Designing a minibinder against a Pseudomonas phage NinX family protein

The target is a phage protein of the NinX family, from Pseudomonas.

Target sequence: MSETVEVNTCDLEGPALNWAVAFAENEQGLNIVKRWRMVALHNALYVPSSDWSQGGPLITKYLIEFAVEHARTICAYLCDENGMNISGCSYGDTHLIAACRAIVTARLGETVNVPAELIK

Starting binder, 80 residues: SESERAEAYRELLLEYASREDILILVNYFMMKEPGGKSVSEYFGEDEDSFSSEDLINILVDRGFMYSEEFKELMEKLENQ

Co-folded model of the target and the binder:
């Protein structure tokens, strides 16, 4: 019964970004916890964009590299097994935000439909 | 003090959050720890056997209530 809205992947943040990562990863038990206005997998909150224990394995899985750009903005991009950049830069205020945006862009494209309740 | 803050959070959770809401929060903090497990896996008990008070006691006993992340969640709960 969720209404969705289309969002540019480069603008995803917080719960909307976390949802998009879970959706891109085809995670089991994906649901929205209304009380916390957050994403959960089964009975545990899912916050890969802010929790290194959840986001770190994704960095490894997708062979993500980082560069610090102007104004302390973090660029993240996916690499192939030969170390070649295959995705172009995705930007974020933190490594995890940039990495999550890079993954969503690679898996779902430059726009994504997210449940409207996760937007502000 | 930390004790007074923990008691205030207990009352906030009991008044505004369901048992299910609290369970999700406990699982979140438990599973973040190295080698983390859900509350059910850690204690070897069915999730339905934990009352709200039991779950809040876990938050206190394991020190999760003292984290900055927990404070932010409680602020959201107050401002709903």
């Amino acid at each position: 019964m969720s209404e969705t809205v289309e969002v540019n992947t480069c603008d995803l943040e917080g719960p909307a970004l976390n949802w998009a990562v879970a959706f891109a990863e085809n995670e089991q038990g994906l649901n929205i916890v209304k009380r916390w206005r957050m994403v959960a997998l089964h009975n545990a909150l899912y916050v890969p964009s802010s929790d290194w224990s959840q986001g770190g394995p994704l960095i490894t899985k997708y062979l993500i590299e980082f560069a610090v750009e102007h104004a302390r903005t973090i660029c993240a991009y996916l690499c192939d097994e030969n170390g070649m950049n295959i995705s172009g830069c995705s930007y974020g205020d933190t490594h995890l935000i940039a990495a999550c945006r890079a993954i969503v862009t690679a898996r779902l494209g430059e726009t994504v439909n997210v449940p409207a309740e996760l937007i502000k | 003090s930390e004790s007074e803050r923990a008691e205030a959070y207990r009352e906030l959770l009991l008044e505004y959050a369901s048992r299910e809401d609290i369970l999700i929060l406990v699982n979140y903090f438990m599973m973040k720890e190295p080698g983390g497990k859900s509350v059910s896996e850690y204690f070897g008990e069915d999730e339905d056997s934990f009352s709200s008070e039991d779950l809040i006691n876990i938050l206190v006993d394991r020190g999760f209530m003292y984290s900055e992340e927990f404070k932010e969640l409680m602020e959201k709960l107050e401002n709903q």

The target's site combines the helical residues Arg35 and Trp36 with nonpolar side chains on strands and loops, including Val33, Met38, Leu45 and Val47, and the polar loop residues Asn43 and Asp51. The starting binder meets it mainly through helices 2 and 5. All structures and outcomes here are computed, and none has been checked by experiment. Each mutant is made from and compared with the reference, the best design so far.

Problem. Binder Tyr16 makes a backbone hydrogen bond to target Arg35, and binder Tyr28 rests against target Leu45 and Val47. What does Tyr16Lys + Tyr28Trp do?

Solution. The mutant is less likely to bind, by the model, and has no reliable placement on the target. Neither substitution can be blamed individually.

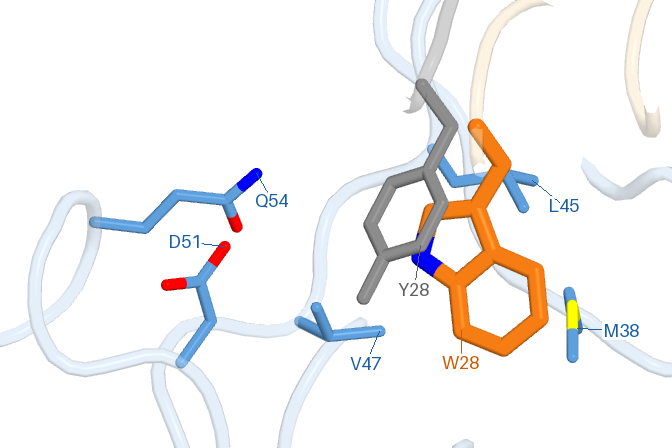
Tyr28Trp, with the old side chain gray, the new one orange, and target residues including Met38, Leu45, Val47 and Asp51 blue. Throughout, dashed lines are the polar contacts of just the one model drawn; a bond that most other predictions lack is treated as absent in the text.

Problem. What if Tyr16Lys comes alone, at the helix 1 position that bonds to target Arg35?

Solution. Predicted affinity is about the same, and the reference stays. The backbone hydrogen bond survives, so it appears not to need tyrosine. The previous loss therefore seems to involve Trp28, alone or together with Lys16.

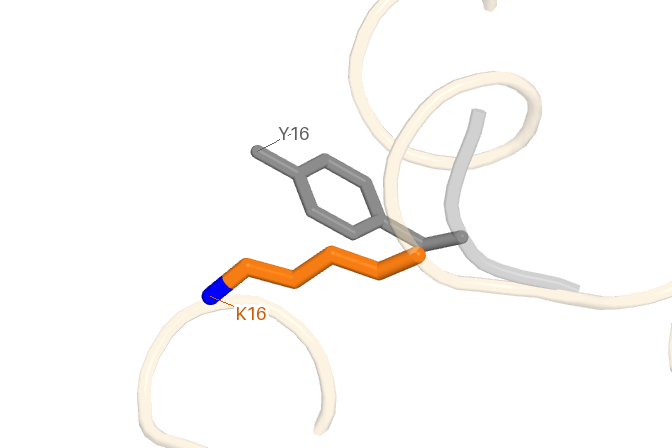
Tyr16Lys, with no target residue near enough to be drawn.

Problem. Binder Asp21 lies against target Arg35 and Trp36, with a salt bridge to the first and a backbone hydrogen bond to the second. Binder Leu25 also touches Trp36. How does Asp21Trp + Leu25Trp fare?

Solution. The modelled interface deteriorates, leaving no dependable arrangement. The lost negative charge and crowding by two large rings are both plausible causes.

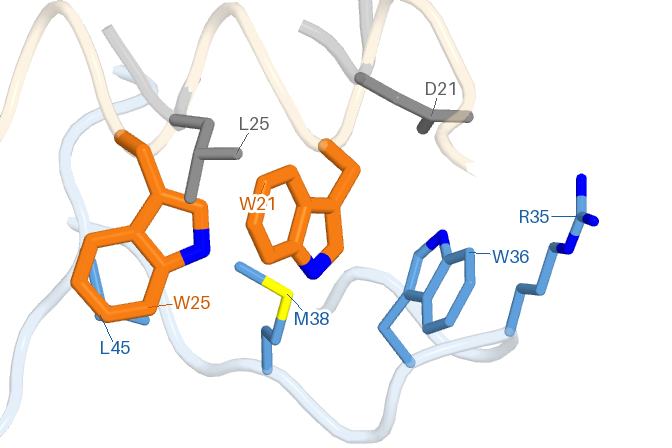
Asp21Trp + Leu25Trp beside target Arg35, Trp36, Met38 and Leu45.

Problem. Binder Ala17, in a loop, has no lasting target contact, while the terminal Gln80 hydrogen-bonds to target Arg35. What follows from Ala17Ile + Gln80His?

Solution. The pair is computed to be unfavorable, and the binder's position becomes uncertain. Histidine may not reproduce glutamine's bond, or isoleucine may crowd the loop.

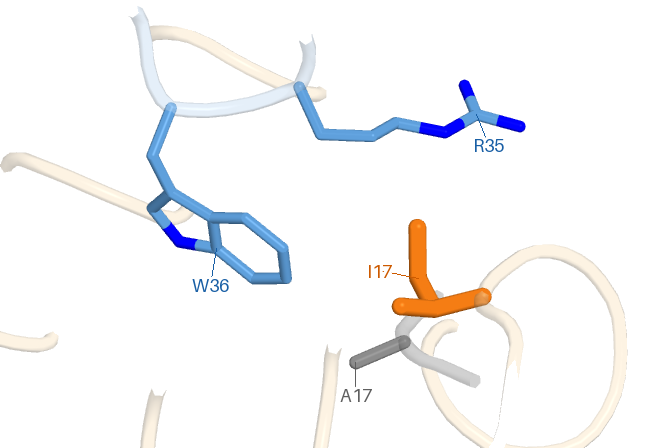
Ala17Ile near target Arg35 and Trp36.

Problem. Ala17Pro + Asp21Asn changes that same loop alanine and the aspartate paired with target Arg35. Which way does the prediction move?

Solution. Predicted affinity is lower, with no clear binding geometry. Asparagine is close to aspartate in size but cannot form a salt bridge, and proline restricts the backbone. Either could be responsible.

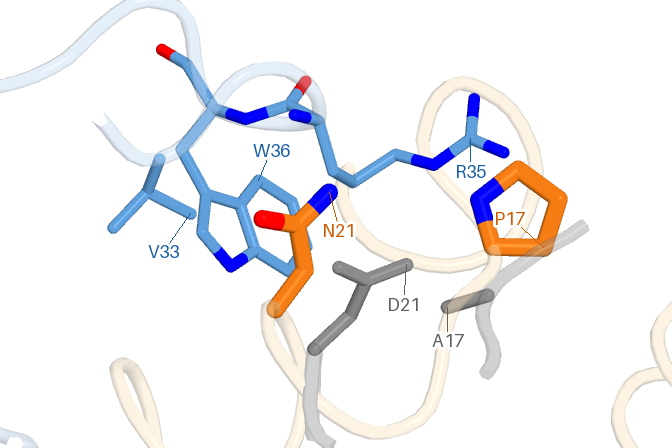
Ala17Pro + Asp21Asn with target Val33, Arg35 and Trp36.

Problem. Binder Lys32, on helix 2, has no consistent partner on the target. Does Lys32Met matter?

Solution. The mutant is less likely to bind, by the model, which cannot settle on a placement. Direct contacts do not explain this, though the lysine's charge may be attracted to nearby target Asp51.

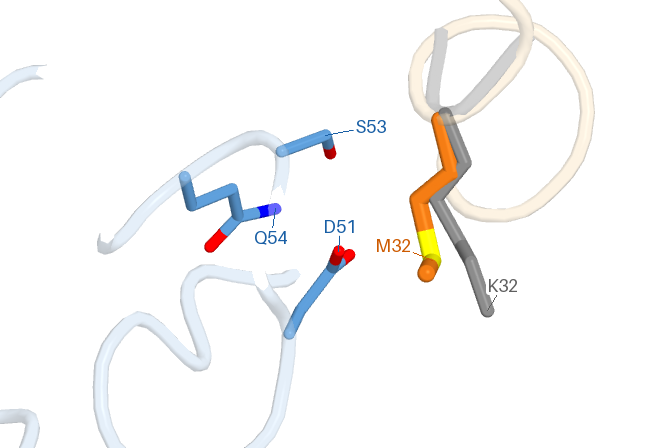
Lys32Met with target Asp51, Ser53 and Gln54.

Problem. Binder Lys76, on helix 5, also lacks a regular target contact. What does Lys76Phe bring?

Solution. The modelled interface improves greatly, and this mutant becomes the reference. Phe76 meets target Pro15 and the binder shifts, bringing its Leu23 against target Asn43 and its Ile24 against target Met38 and Ala40. Binder Asp21 loses its salt bridge and backbone hydrogen bond, and binder Leu25 leaves target Trp36. The ring probably buries nonpolar surface better than a flexible, charged lysine can.

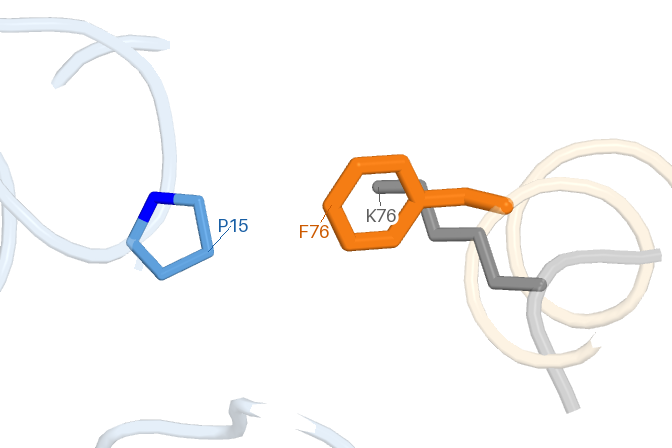
Lys76Phe beside target Pro15.

Problem. With Phe76 carried forward, binder Gln80 touches and hydrogen-bonds to target Arg37, while binder Ile22 has no persistent contact. What comes of Ile22Leu + Gln80Asn?

Solution. Predicted affinity is much lower, and no trustworthy complex emerges. The shorter amide may fall short of its partner, or leucine may disturb the binder's own packing.

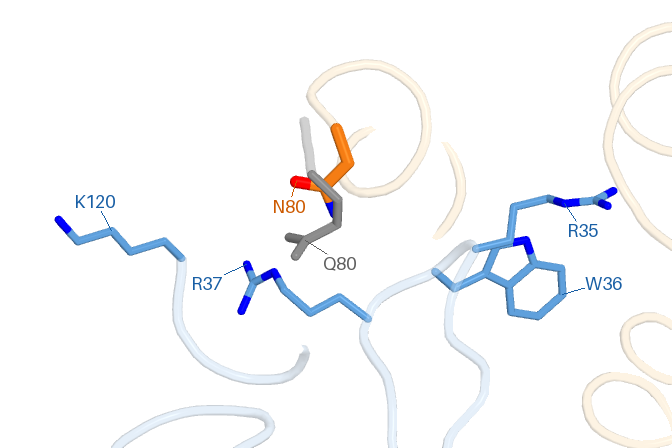
Gln80Asn with target Arg35, Trp36, Arg37 and Lys120.

Problem. Gln80Glu turns the amide beside target Arg37 into an acid of the same length. How is the charge received?

Solution. It is computed to be strongly unfavorable. Glu80 does form a salt bridge, with target Arg35, but binder Ile24 loses target Met38 and binder Leu73 loses target Leu45. The ion pair apparently fails to repay the contacts given up.

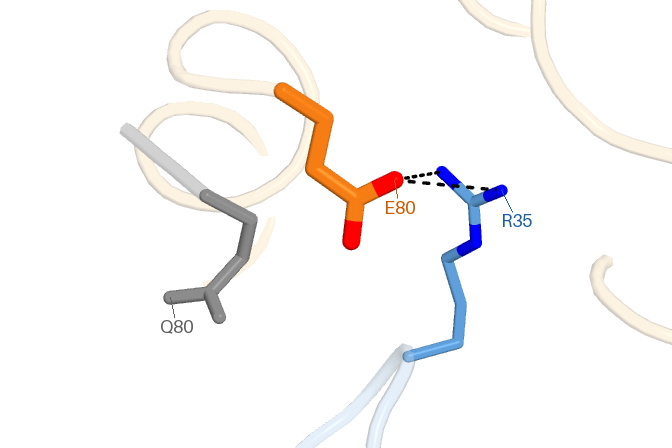
Gln80Glu beside target Arg35.

Problem. Binder Glu47 hydrogen-bonds from a loop to target Asn43. What happens when Glu47Asp shortens it by one carbon?

Solution. The modelled interface deteriorates sharply. The hydrogen bond persists and binder Leu25 regains target Trp36, but binder Ile24 and Leu77 both lose target Met38. Perhaps keeping the bond with a shorter arm compromises packing elsewhere.

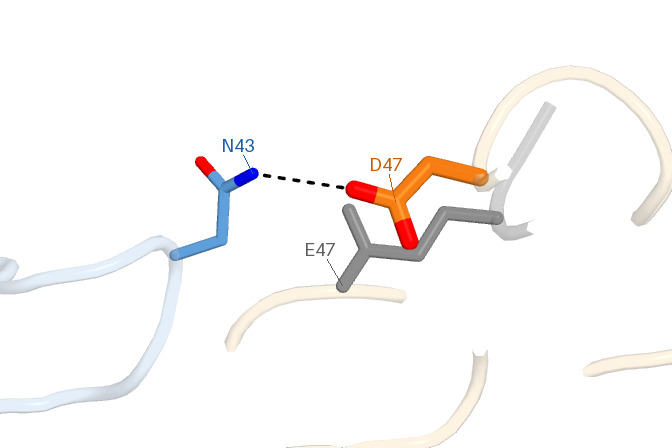
Glu47Asp beside target Asn43.

Problem. In the reference, binder Lys32 forms a salt bridge with target Asp51, and binder Phe76 touches target Pro15. What about Lys32Arg + Phe76Leu?

Solution. By the model, this mutant is less likely to bind. Arg32 only grazes Asp51, and Leu76 lies against target Trp36. The binder shifts, recovering the original contacts of its Asp21 and Leu25 but losing those its Leu23 and Ile24 had gained. The cost could come from the lost bridge to Asp51, the lost ring, or both.

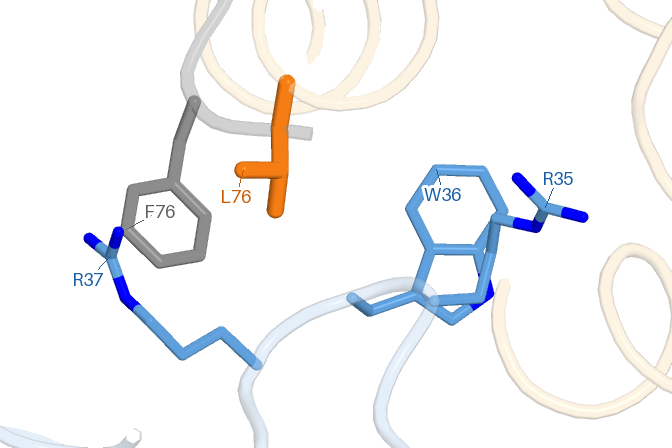
Phe76Leu with target Arg35, Trp36 and Arg37.

Problem. Binder Asn79, at the end of helix 5, makes no sustained target contact. What is the effect of Asn79Ile?

Solution. Predicted affinity is lower. Ile79 finds no partner either, yet the binder moves. Its Asp21 recovers the original bonds and its Ile24 trades target Met38 for Trp36, while its Tyr16 and Leu23 lose their links to target Arg35 and Asn43. Local contacts offer no explanation for the move.

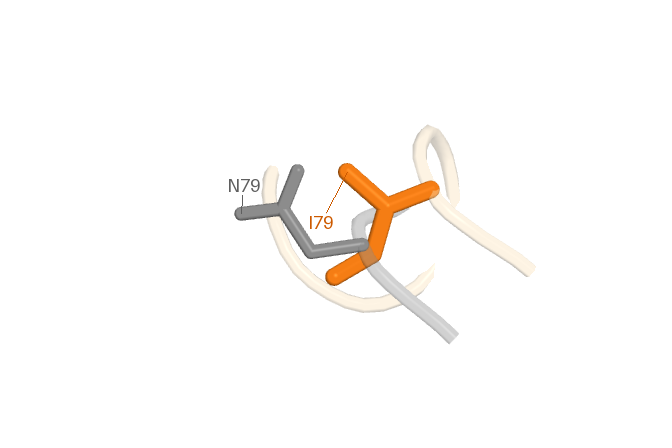
Asn79Ile, with no target residue within drawing distance.

Problem. Binder Asp21 currently touches and hydrogen-bonds to target Trp36, without a salt bridge. How does the nonpolar Asp21Ile do there?

Solution. It is computed to be highly unfavorable, and the binder can no longer be placed with confidence. Isoleucine's side chain offers neither charge nor hydrogen bonding, which suggests that this position needs polar chemistry even beside an aromatic ring.

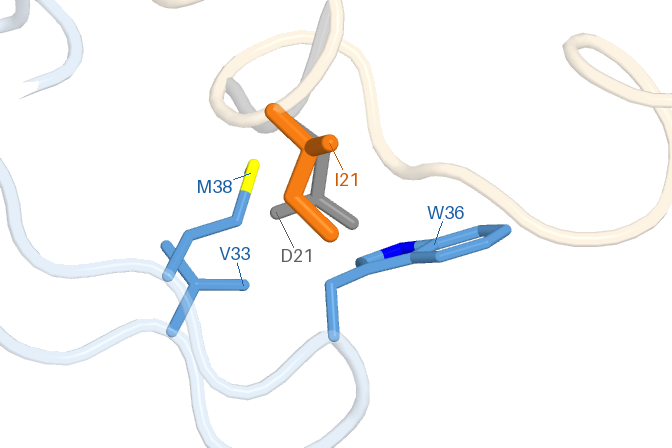
Asp21Ile with target Val33, Trp36 and Met38.

Problem. Binder Tyr28 now sits against target Leu45, Val47 and Asp51, and binder Asp46, in a loop, has no stable contact. What does Tyr28Trp + Asp46Pro give?

Solution. The modelled interface improves, and both substitutions enter the reference. Trp28 covers target Met38, Leu45 and Val47 and hydrogen-bonds to Asp51, while Pro46 has no regular partner. The binder shifts, restoring the original contacts of its Asp21 and Leu25 and giving up those of its Leu23 with target Asn43 and its Ile24 with target Met38 and Ala40.

An indole, with its broad face and NH donor, seems suited to a nonpolar patch edged by an acid. Still, proline may contribute by stiffening the loop, and Trp28 belonged to an unfavorable pair in the starting binder, so any benefit probably depends on context.

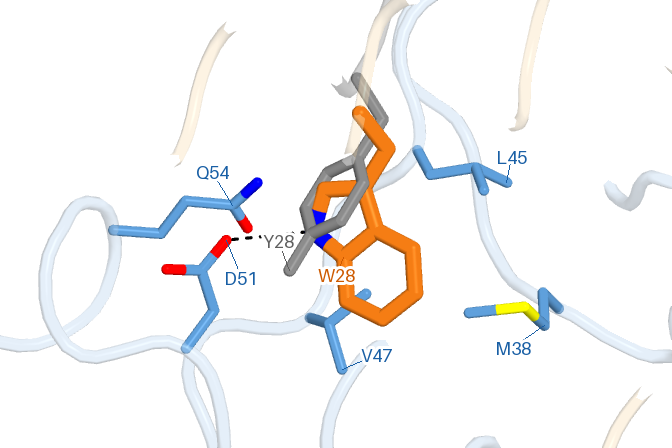
Tyr28Trp with target Met38, Leu45, Val47, Asp51 and Gln54.

Problem. Binder Tyr16 still has its backbone hydrogen bond to target Arg35. What does Tyr16Lys do alongside Trp28, Pro46 and Phe76?

Solution. The mutant is more likely to bind, by the model, and becomes the reference. Lys16 keeps the bond, and binder Leu73 loses contact with target Met38, neither of which accounts for the gain. A substitution that is neutral in one background can help in another.

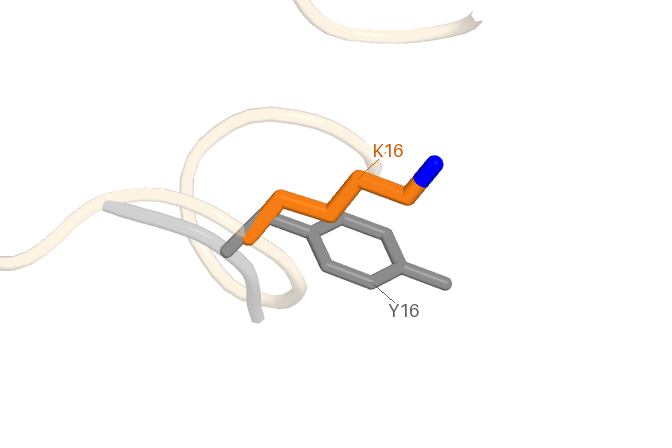
Tyr16Lys, with no target residue close enough to appear.

Problem. Binder Ala17 now touches target Trp36, and binder Leu77 leans on target Arg35 and Trp36. What happens when Ala17Leu + Leu77Tyr enlarges both?

Solution. Predicted affinity is far lower, and the docking is uncertain. The space around Trp36 may be too tight for one or both larger side chains.

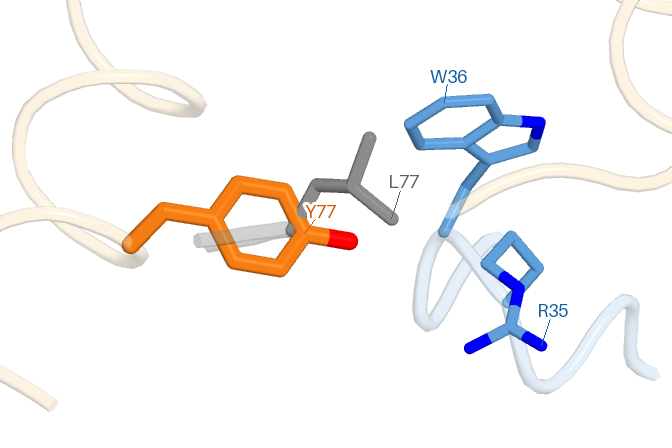
Leu77Tyr beside target Arg35 and Trp36.

Problem. And if Leu77Ala instead trims the side chain lying against target Arg35 and Trp36?

Solution. The modelled interface deteriorates severely, with no well-defined complex. Alanine presumably leaves bare the surface that leucine covers. Together with the previous mutant, this hints that leucine is about the size that fits.

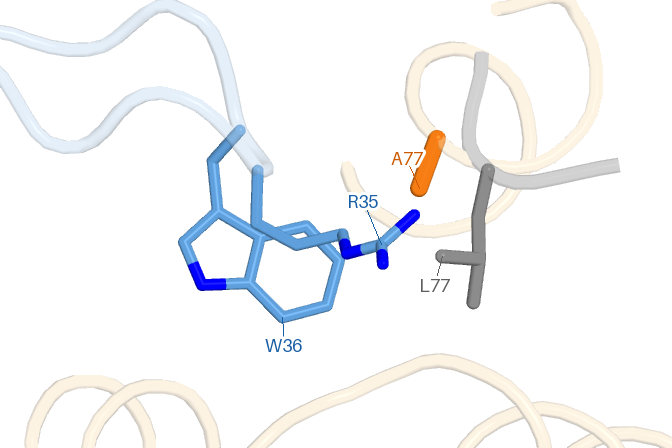
Leu77Ala beside target Arg35 and Trp36.

Problem. Binder Leu25 rests on target Trp36. What does Leu25Ile, a change of shape at equal size, do?

Solution. The mutant is much less likely to bind, by the model, and lacks a convincing placement. Isoleucine branches closer to the backbone, which may suit helix 2 less well or spoil the fit against the ring.

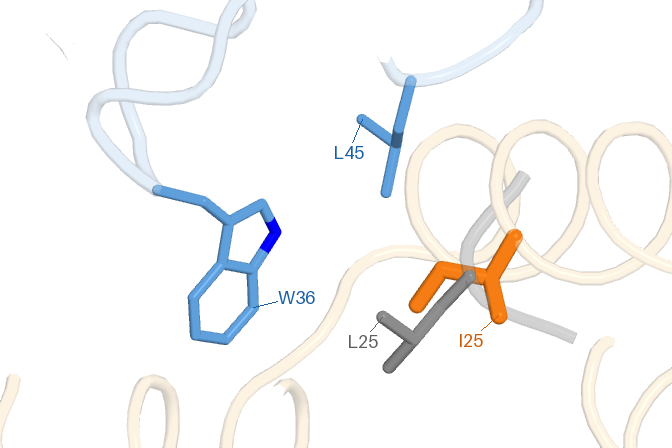
Leu25Ile with target Trp36 and Leu45.

The best design overall carries Tyr16Lys + Tyr28Trp + Asp46Pro + Lys76Phe. Its predicted affinity is far higher than that of the starting binder, and its interface is modelled with confidence.

Final sequence: SESERAEAYRELLLEKASREDILILVNWFMMKEPGGKSVSEYFGEPEDSFSSEDLINILVDRGFMYSEEFKELMEFLENQ

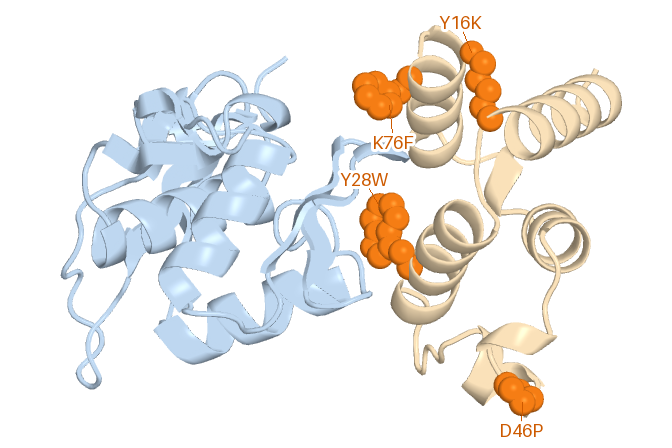
The whole final complex, with the target pale blue, the binder pale orange and the side chains that differ from the start as orange spheres.

What, then, does this target want? The predictions favor a close-fitting nonpolar enclosure for target Trp36, built from binder Leu13, Ala17, Leu25, Leu73, Met74, Phe76 and Leu77. Phenylalanine at 76 gives the largest predicted gain, although its partners change from target Pro15 to Trp36 and Arg37 as the design develops. Target Arg35 is best served by polar partners: a salt bridge from binder Asp21, a backbone hydrogen bond from Lys16 and hydrogen bonding from Gln80.

Along helix 2, the predictions favor binder Ile24 against the target loop from Asn43 to Leu45. They also favor binder Trp28, in the company of Pro46 and Phe76, spanning target Met38, Leu45 and Val47 and bonding to Asp51.

They argue against removing the binder's acid at 21, altering the branching at 25, shrinking 77 or making 80 acidic. They also favor keeping binder Lys32, Glu47 and Asn79, even though these lie outside the final set of contacts. A conservative substitution or a new salt bridge is favored only when the rest of the modelled interface holds up around it.